# Mutational analysis of an antibody Fv against an HNH endonuclease

The target is an HNH endonuclease from Alphaproteobacteria.

Target sequence: MPIRAENRWLYPIDWQQLSGTIRFERAGRRCEQCRRPHLRRVAHLGDGRWWDAEASCWRSDQGKRVSMKAGFTLASVRMTYVVLACAHLDHDPGNSASNNLRALCQRCHMIHDAAEHRWQRWWNAFRLRALRDLYEDPRITRQRDAAS

Starting heavy (HC) and light (LC) chains, each numbered sequentially: VH: EVQLQESGPSLVKPSQTLSLTCSVTGDSVTTWEWSWIRKFPGNKLEYMGYIDEDGDTEYHPSLKSRISITRDTSKNQYYLQLNSVTTEDTATYYCASAAPKVWGAGTTVTVSS VL: DIVLTQSPATLSVTPGDSVSLSCRASQSIANFFHWYQQKSHESPRLLIKYATTLESGIPSRFSGSGSGTDFTLSINSVETEDFGMYFCQQPLGDIRTFGGGTKLEIK

In silico complex, binder last:
């Protein structure tokens, strides 16, 4: 995913080189979750299963070979173009330690981000509720008035 | 480049276990799908089974009761064991990677008294 | 299980002839289909992947066509080095399967 302009200051100066090392050297141009190959068009079934053309097998959304026995149909096969991006595992773009970075395809990156988006919505709601309780707590209000 | 080399006995007696080794260079046996394929007299090919990067195996249904594919990651080798062989197991045995695209040279095994 | 039926079993030709080899699948496999060549005393060699894509290093006189259930390997102007066995293969099942083979031999 491209770096948003407002977040660029959080990334190291050598981010492009670091991201490339993670994606191409450590990950070997394959997603570190599902193993989808960088810059290839892959066939997939929409549920995370995808065709590994190099190994000539179907793989799960965890990159493991899966059985495609009776009932297999090609009508559900779709094509997608795979691009790897480097994701921060703790969702902190200021933490570029190599064990906090993972090369992910678009699908795995979206799943990773979706979990963080749910946490962010919860945290915003909690913070707003906590702030409201501080200002509307009668015990706190009475103390302030007494002190004034 | 990936290279594969089969090794093992060329003659096995009926009812014994056939054991073959595939030595892999140029890649790790933990990165891909590694398979055994055999060619019978009469030029028929049979895909026997594989071991994948996680160590999970899948076998041809007709062999499932007597085949085992294992690996040793420290030696970068993987193995075929075929129990209770008969003369019908006489074949040239190949180890192979991926598609398969890369094949070993093959080793001929005769099952005979 | 997906069965691959190759025909003919044997094809006798003179160098310079153009030939076609056939493979039929028992059910649709789209383009998930490969051709292999095996010469005497050699290991099999991948020729064509995904029905039509020529593998790197394979001469352009080889070509593949078809999809679904009917697949054809064509050799334009057969050379003496082309004689040997040809196998089709499908990778969609739990265990890959090969066709029974076509022997290309000199007439």
């Amino acid at each position: 995913m491209p770096i948003r302009a407002e977040n660029r200051w959080l990334y190291p100066i050598d981010w492009q080189q670091l991201s490339g090392t993670i994606r191409f050297e450590r990950a070997g141009r394959r997603c570190e979750q599902c193993r989808r190959p960088h810059l290839r068009r892959v066939a997939h079934l929409g549920d995370g299963r995808w065709w590994d053309a190099e190994a000539s097998c179907w793989r799960s959304d965890q990159g493991k070979r899966v059985s495609m026995k009776a009932g297999f149909t090609l009508a559900s096969v779709r094509m997608t173009y795979v691009v790897l991006a480097c994701a921060h595992l703790d969702h902190d773009p200021g933490n570029s330690a190599s064990n906090n970075l993972r090369a992910l395809c678009q699908r795995c990156h979206m799943i990773h981000d979706a979990a963080e988006h749910r946490w962010q919505r919860w945290w915003n709601a909690f913070r707003l509720r906590a702030l409201r309780d501080l200002y509307e707590d009668p015990r706190i209000t009475r103390q302030r008035d007494a002190a004034s | 480049e990936v290279q594969l080399q089969e090794s093992g006995p060329s003659l096995v007696k009926p009812s014994q276990t056939l054991s073959l080794t595939c030595s892999v260079t140029g890649d790790s046996v933990t990165t891909w799908e590694w398979s055994w394929i055999r060619k019978f007299p009469g030029n028929k090919l049979e895909y026997m089974g594989y071991i994948d990067e996680d160590g999970d195996t899948e076998y041809h249904p007709s062999l499932k009761s007597r085949i085992s594919i294992t690996r040793d990651t420290s030696k970068n080798q993987y193995y075929l064991q075929l129990n209770s062989v008969t003369t019908e197991d006489t074949a040239t045995y190949y180890c192979a990677s991926a598609a398969p695209k890369v094949w070993g040279a093959g080793t001929t095994v005769t099952v005979s008294s | 299980d997906i069965v691959l039926t190759q025909s003919p079993a044997t094809l006798s030709v003179t160098p310079g002839d153009s030939v076609s080899l056939s493979c039929r699948a028992s059910q649709s496999i789209a383009n998930f289909f490969h051709w292999y060549q095996q010469k005497s005393h050699e290991s099999p060699r991948l020729l064509i992947k995904y029905a039509t894509t020529l593998e790197s290093g394979i001469p352009s006189r080889f070509s593949g066509s078809g999809s679904g259930t009917d697949f054809t390997l064509s050799i334009n102007s057969v050379e003496t080095e082309d004689f040997g066995m040809y196998f089709c293969q499908q990778p969609l099942g739990d265990i890959r399967t090969f066709g029974g083979g076509t022997k290309l031999e000199i007439k």

Every structure here is predicted, and every statement about binding is drawn from those predictions rather than from experiment.

## 1. HC Ala98 and LC Asp94

The first mutant changes HC alanine 98 to phenylalanine and LC aspartate 94 to glutamate, and it scores below the starting sequence. In that parent, HC Ala98 grazes target Glu54, while LC Asp94 hydrogen-bonds to target Ser67 and the Met68 backbone. The mutant cannot be placed reliably. The ring may crowd the interface, or the longer acid may overshoot its partners; neither mutation is kept.

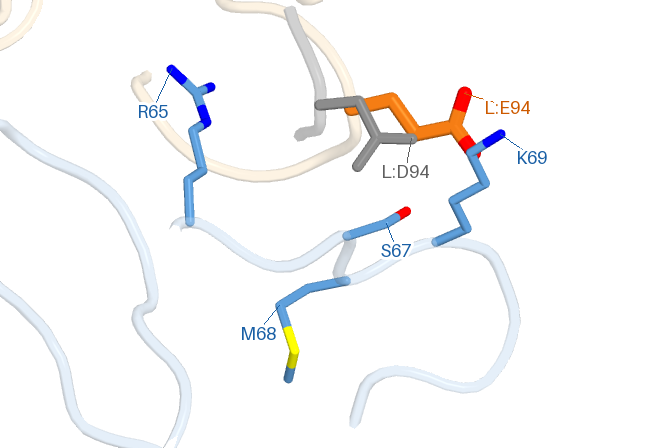
LC aspartate 94 (gray) to glutamate (orange), overlaid on the parent pose beside target Arg65, Ser67, Met68 and Lys69 (blue). The close-ups each come from a single predicted structure, whose polar contacts are dashed; only those that persist from model to model count as bonds in the text.

## 2. HC Glu33 and LC Pro91

With HC glutamate 33 to aspartate and LC proline 91 to isoleucine, the Fv is more likely to bind, by the model. The shorter acid keeps the salt bridge to target Arg65, and isoleucine, like proline, rests on target Trp51. LC Phe32 trades target Leu74 for Trp58, HC Asp52 meets Arg65, and LC Tyr50 releases target Ala53. A better fit around the tryptophans is plausible, but neither mutation can be credited alone. Both enter the parent sequence.

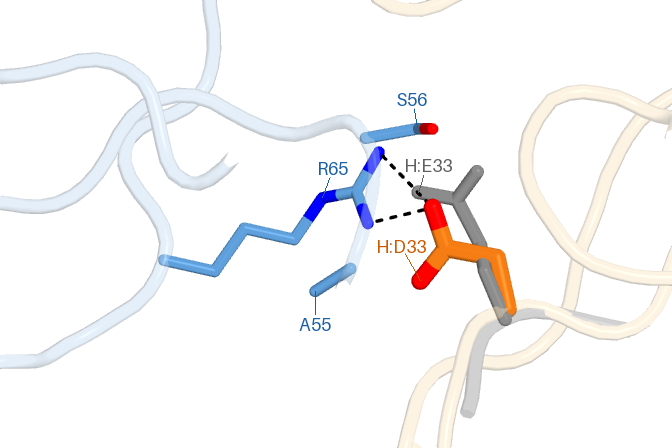
HC glutamate 33 to aspartate near target Ala55, Ser56 and Arg65, with the parent overlaid on the new pose.

## 3. HC Tyr50 and LC Tyr50

Changing HC tyrosine 50 to serine and LC tyrosine 50 to histidine gives a mutant that scores far below the parent sequence. Each tyrosine supplies both a packing surface and a hydrogen bond, the HC residue to target Arg65 and the LC residue to target Trp51. The smaller replacements may not span these distances. No dependable pose emerges, and both tyrosines stay.

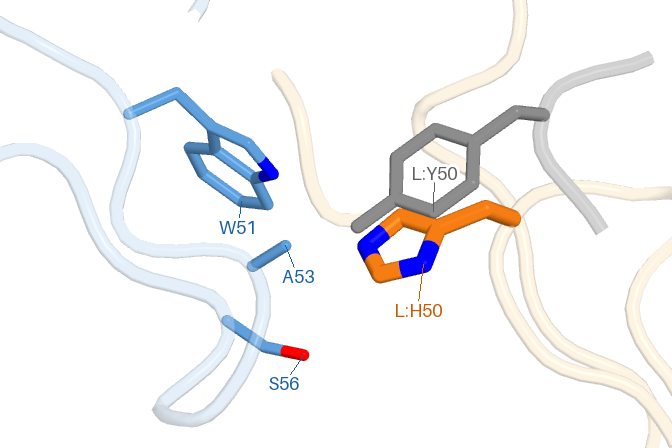
LC tyrosine 50 to histidine, with target Trp51, Ala53 and Ser56.

## 4. HC Ala98

The single mutation HC alanine 98 to glutamate scores about level with the parent sequence. Alanine has no persistent partner, whereas glutamate reaches target Ser56. HC Lys101 also hydrogen-bonds to that serine, and HC Glu53 forms a salt bridge with target Arg35. These additions bring no evident benefit, and the parent is retained.

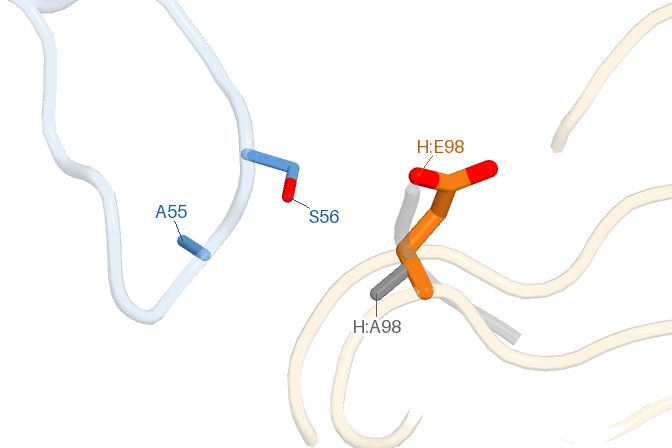
HC alanine 98 to glutamate, with target Ala55 and Ser56.

## 5. HC Pro100

Mutating HC proline 100 to glycine leaves the Fv about as likely to bind, by the model. Neither residue contacts the target consistently, and the freedom that glycine gives CDR-H3 appears to matter little. Proline remains.

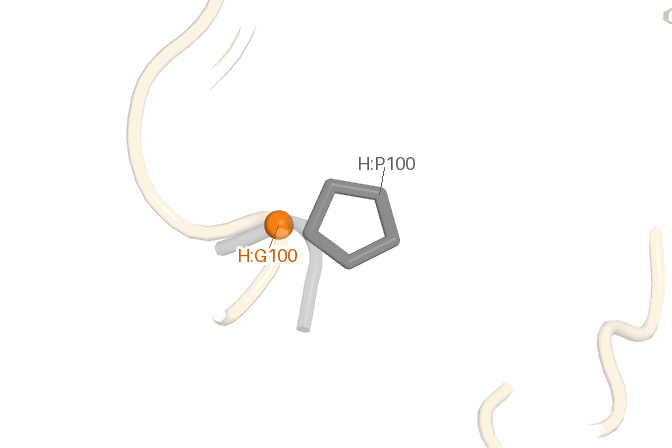
HC proline 100 to glycine, with no target residue near enough to show.

## 6. LC Ala30 and LC Arg96

A mutant combining LC alanine 30 to glycine with LC arginine 96 to tyrosine scores far below the parent sequence. LC Ala30 only brushes target Leu74. LC Arg96 hydrogen-bonds to the backbone of target Ser56, although it lies near the like charge of target Arg65. Glycine may loosen CDR-L1, or tyrosine may fit poorly, but without a reliable pose the cause is unresolved. Both mutations are discarded.

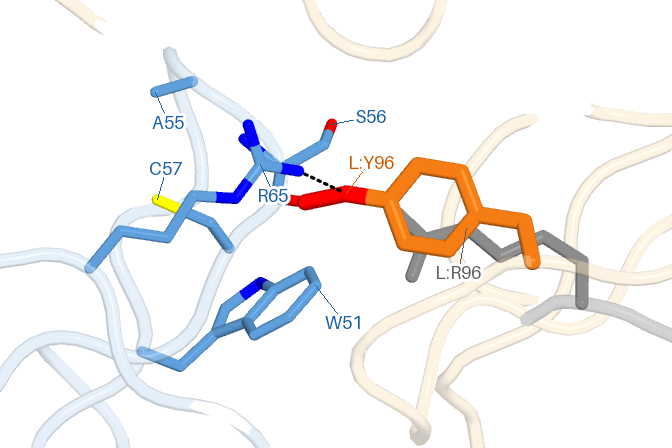
LC arginine 96 to tyrosine, with target Trp51, Ala55, Ser56 and Arg65.

## 7. HC Tyr50 and HC Ala99

Next, HC tyrosine 50 to valine is paired with HC alanine 99 to lysine, and the Fv is far less likely to bind, by the model. Valine lacks the ring and hydroxyl that engage target Arg65, while lysine adds length and charge where alanine just reaches target Ser56. The complex is again poorly defined. Loss of HC Tyr50, shared with mutant 3, is a reasonable suspect, though it is not tested alone. The parent stands.

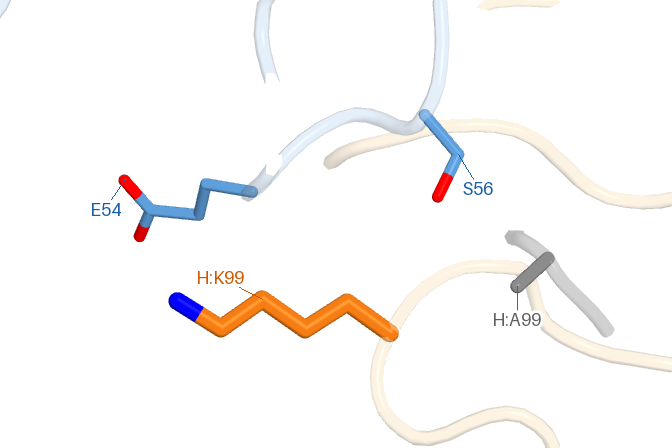
HC alanine 99 to lysine, overlaid on the parent pose near target Glu54 and Ser56.

## 8. HC Thr31 and HC Ala98

Together, HC threonine 31 to arginine and HC alanine 98 to glutamate score above the parent sequence. Neither original residue has a lasting contact. HC Arg31 now grazes target Glu54, and HC Glu98 lightly meets target Glu54, Ala55 and Ser56. HC Lys101 hydrogen-bonds to Ser56, and LC Tyr50 regains target Ala53.

Since the glutamate alone is neutral in mutant 4, the gain probably needs the arginine, by itself or in combination. Attraction to Glu54 may contribute, although no salt bridge is seen. Both mutations are carried forward.

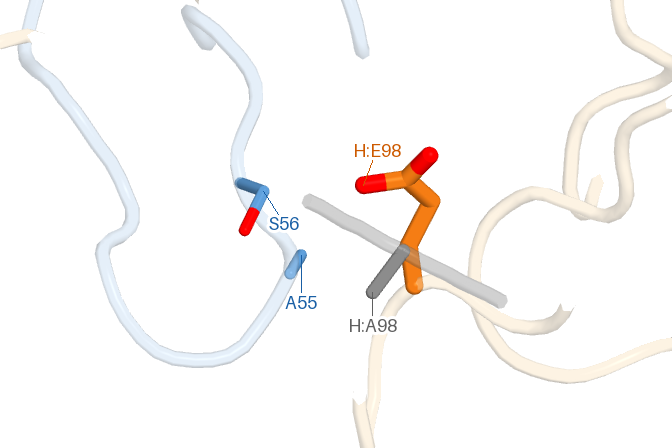
HC alanine 98 to glutamate beside target Ala55 and Ser56.

## 9. LC Tyr50 and LC Asp94

The mutant carrying LC tyrosine 50 to arginine and LC aspartate 94 to asparagine scores on a par with the parent sequence. Arginine still lies against target Trp51 but loses the tyrosine's hydrogen bonds and its contact with target Ala53. Asparagine gives up the salt bridge to target Arg65 and the hold on Met68, hydrogen-bonding along Arg65, Val66 and Ser67 instead.

The pose shifts: HC Asp52 and Asp56 pair with target Lys64, while HC Tyr50 loses its bond to Arg65 and HC Glu53 its bridge to target Arg59. Gains and losses seem to balance, and neither mutation is adopted.

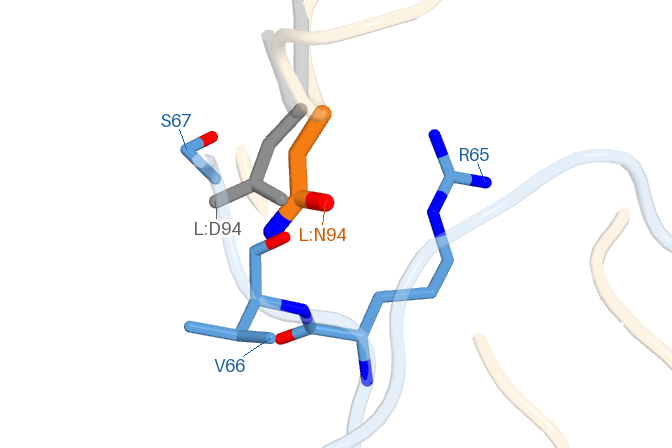
LC aspartate 94 to asparagine near target Arg65, Val66 and Ser67, with the parent overlaid on the new pose.

## 10. LC Gly93

Changing LC glycine 93 to leucine makes the Fv more likely to bind, by the model. Glycine has no stable contact, whereas leucine lies against target Lys69 and Phe72, and the neighbouring LC Leu92 gains a backbone hydrogen bond to target Trp58. Covering the phenyl ring and, presumably, the lysine's aliphatic stem appears to outweigh the lost contacts of HC Asp54 with target Lys64 and LC Tyr50 with target Ala53. This mutant becomes the parent sequence.

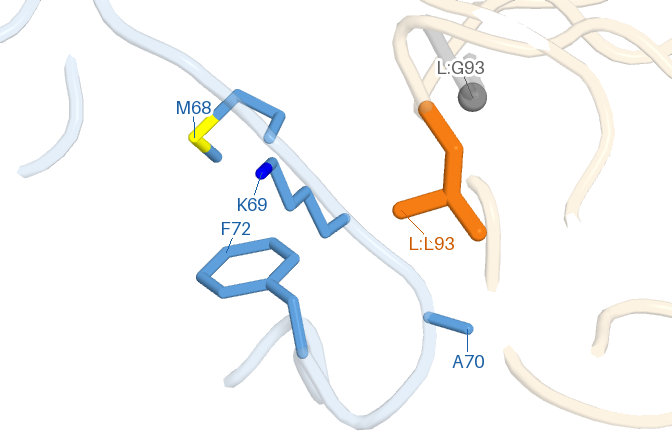
LC glycine 93 to leucine, with target Met68, Lys69, Ala70 and Phe72.

## 11. HC Glu98 and LC Arg96

With HC glutamate 98 to arginine and LC arginine 96 to tryptophan, the mutant scores much like the parent sequence. Tryptophan loses the bond to target Ser56, but the backbone of HC Arg98, previously a marginal position, now bonds to that serine. HC Ala99 meets target Ala55, while HC Tyr50 leaves target Arg65 and HC Glu53 leaves target Arg59. LC Arg96 thus seems dispensable here, so its loss alone may not explain mutant 6. The parent is unchanged.

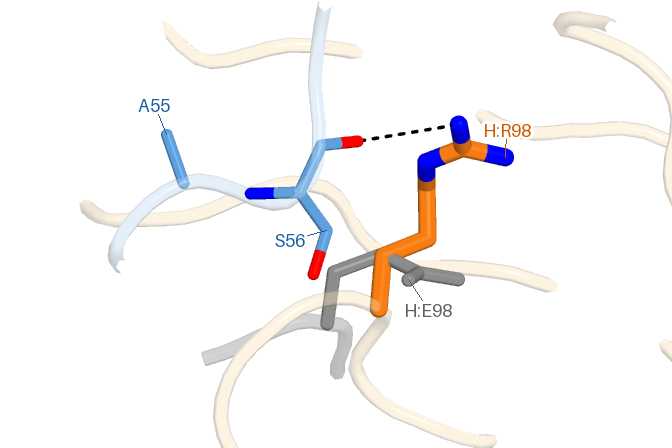
HC glutamate 98 to arginine, with target Ala55 and Ser56.

## 12. LC Ile91 and LC Leu92

Combining LC isoleucine 91 to threonine with LC leucine 92 to glutamate puts the score far below that of the parent sequence. The isoleucine covers target Trp51, and the leucine sits against target Trp58, Phe72 and Leu74. Polar groups, especially a carboxylate, would be costly to bury on this hydrophobic surface, which probably explains why no convincing pose is found. Both mutations are rejected.

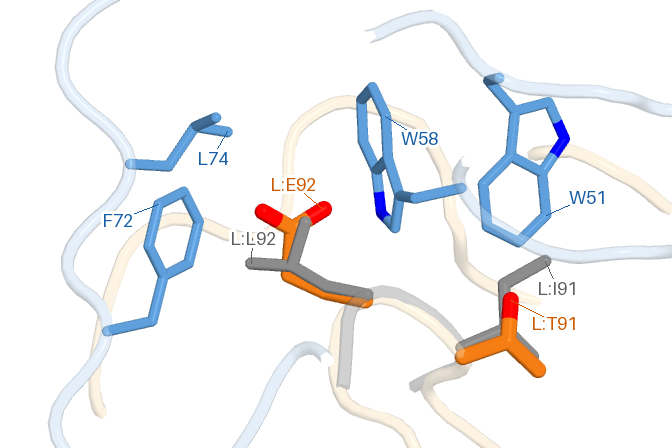
LC isoleucine 91 to threonine and leucine 92 to glutamate, overlaid on the parent pose with target Trp51, Trp58, Phe72 and Leu74.

## 13. LC Ser28 and LC Phe32

After LC serine 28 to aspartate and LC phenylalanine 32 to tryptophan, the Fv is neither more nor less likely to bind, by the model. Aspartate, like serine, only skims target Leu74. The larger ring keeps target Trp51 and Trp58 and extends to Ala43, Leu74 and Val77, while LC Arg96 gains a hydrogen bond to target Ser56. The contacts do not explain why this wider coverage brings no gain, and the parent is kept.

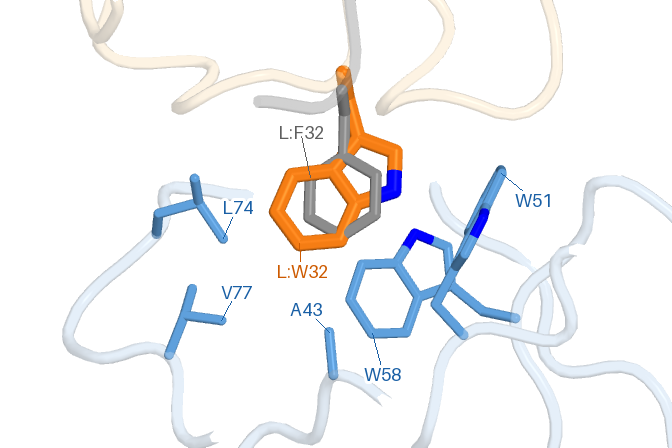
LC phenylalanine 32 to tryptophan, with target Ala43, Trp51, Trp58, Leu74 and Val77.

## 14. HC Ala99 and LC Asp94

The pairing of HC alanine 99 to arginine with LC aspartate 94 to glutamine scores close to the parent sequence and is not retained. Arginine presses on target Glu54, which alanine only grazes. Glutamine preserves the hydrogen bond to target Ser67 and the main-chain bond to Met68, but loses the other Met68 contacts. HC Asp52 pairs with target Arg65 as HC Tyr50 withdraws, and HC Glu53 loses target Arg59. Since glutamine is as long as glutamate, length alone seems unlikely to explain mutant 1.

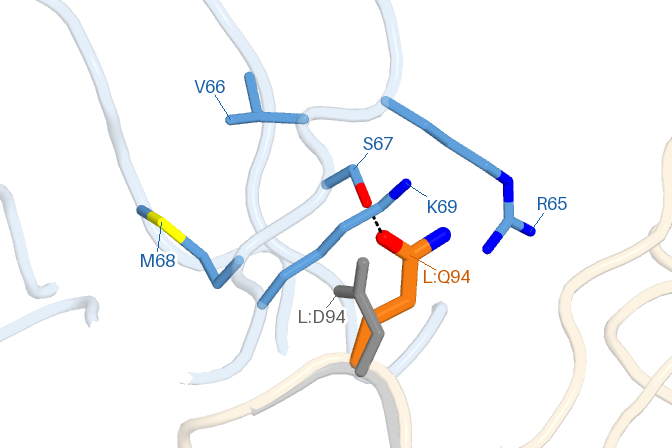
LC aspartate 94 to glutamine, with target Arg65, Ser67, Met68 and Lys69.

## 15. HC Glu58 and HC Glu98

Mutating HC glutamate 58 to isoleucine and HC glutamate 98 to glycine yields a score comparable to that of the parent sequence. The first mutation removes a salt bridge to target Lys69, and the second removes faint contacts with target Ala55 and Ser56. HC Lys101 also loses Ser56, and HC Asp52 again replaces HC Tyr50 at target Arg65, perhaps compensating. Neither glutamate appears essential, though both stay.

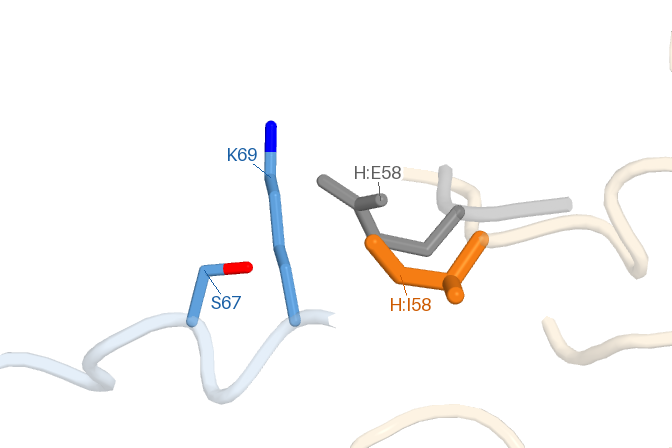
HC glutamate 58 to isoleucine, with target Ser67 and Lys69.

## 16. HC Ala99

On its own, HC alanine 99 to phenylalanine scores about the same as the parent sequence. A light touch on target Glu54 becomes firmer packing, but a nonpolar ring probably gains little against an acidic residue. The position accepts bulk without rewarding it, and alanine is retained.

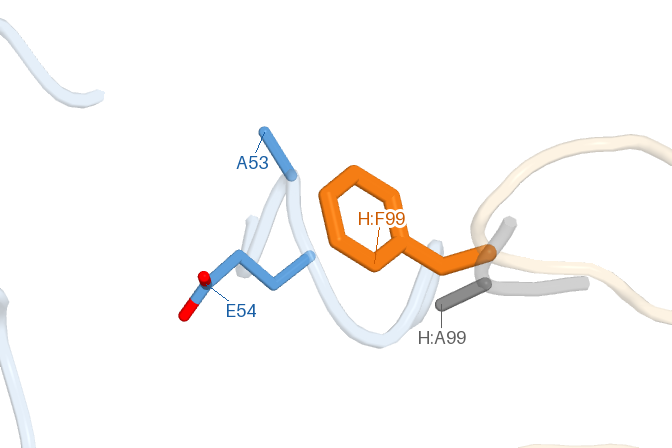
HC alanine 99 to phenylalanine, with target Ala53 and Glu54.

## 17. LC Ser28 and LC Leu93

A mutant with LC serine 28 to histidine and LC leucine 93 to methionine is about as likely to bind as the parent sequence, by the model. Histidine sits more firmly on target Leu74 than serine does. Methionine keeps the leucine's contacts with target Lys69 and Phe72 and adds Met68, suggesting that either hydrophobic side chain serves. Neither mutation is carried forward.

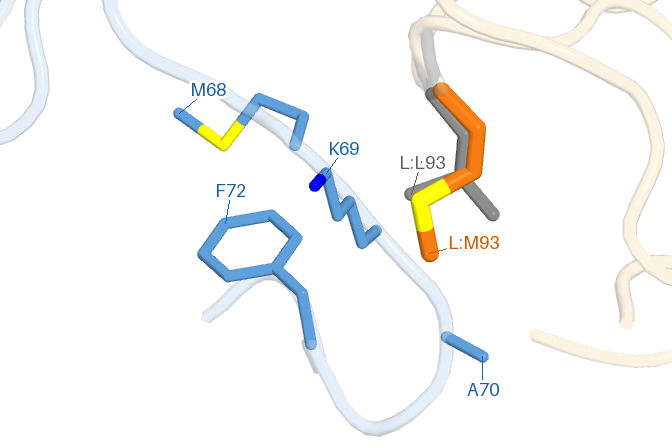
LC leucine 93 to methionine, with target Met68, Lys69, Ala70 and Phe72.

## The resulting design

Mutant 10 is the best overall, scoring far above the starting sequence with a confidently predicted interface. It carries HC Arg31, Asp33 and Glu98, and LC Ile91 and Leu93.

Final sequence: VH: EVQLQESGPSLVKPSQTLSLTCSVTGDSVTRWDWSWIRKFPGNKLEYMGYIDEDGDTEYHPSLKSRISITRDTSKNQYYLQLNSVTTEDTATYYCASEAPKVWGAGTTVTVSS VL: DIVLTQSPATLSVTPGDSVSLSCRASQSIANFFHWYQQKSHESPRLLIKYATTLESGIPSRFSGSGSGTDFTLSINSVETEDFGMYFCQQILLDIRTFGGGTKLEIK

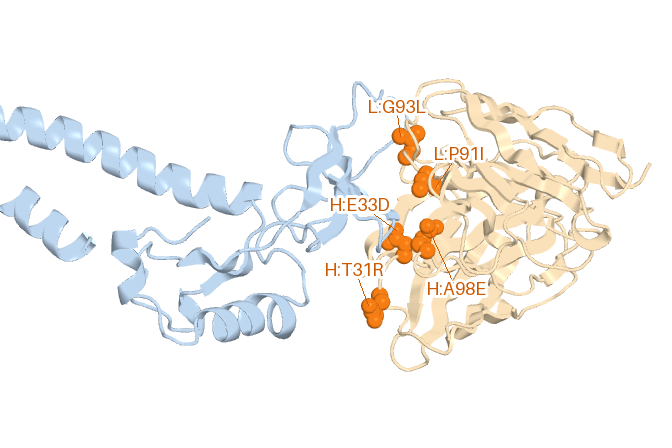
The final complex, with the target in pale blue, the Fv in pale orange and the mutated side chains as orange spheres.

## What the predictions favor

The predictions favor hydrophobic coverage of target Trp51, Trp58, Phe72 and Leu74, supplied by an aromatic residue at LC 32 and nonpolar residues at LC 91 to 93, with LC Tyr50 also on Trp51. The clearest single gain comes from replacing glycine with leucine at LC 93. LC 94 suits a hydrogen-bonding residue facing target Ser67, whether aspartate, asparagine or glutamine.

The target's basic residues are met by HC acids: Asp33 at Arg65, Glu53 at Arg35 and Arg59, and Glu58 at Lys69, although the bridges to Arg59 and Lys69 appear expendable. HC Trp32 covers target Glu54 and Ala55, with HC Arg31 a likely asset nearby, and HC Lys101 and LC Arg96 bond to target Ser56.

On the evidence of paired mutations, a design should avoid polar residues at LC 91 and 92 and small residues at HC 50, even though that tyrosine's contact with target Arg65 can lapse without penalty. Added bulk at LC 28, LC 32 or HC 99 makes more contact in these mutants but brings no predicted gain in binding.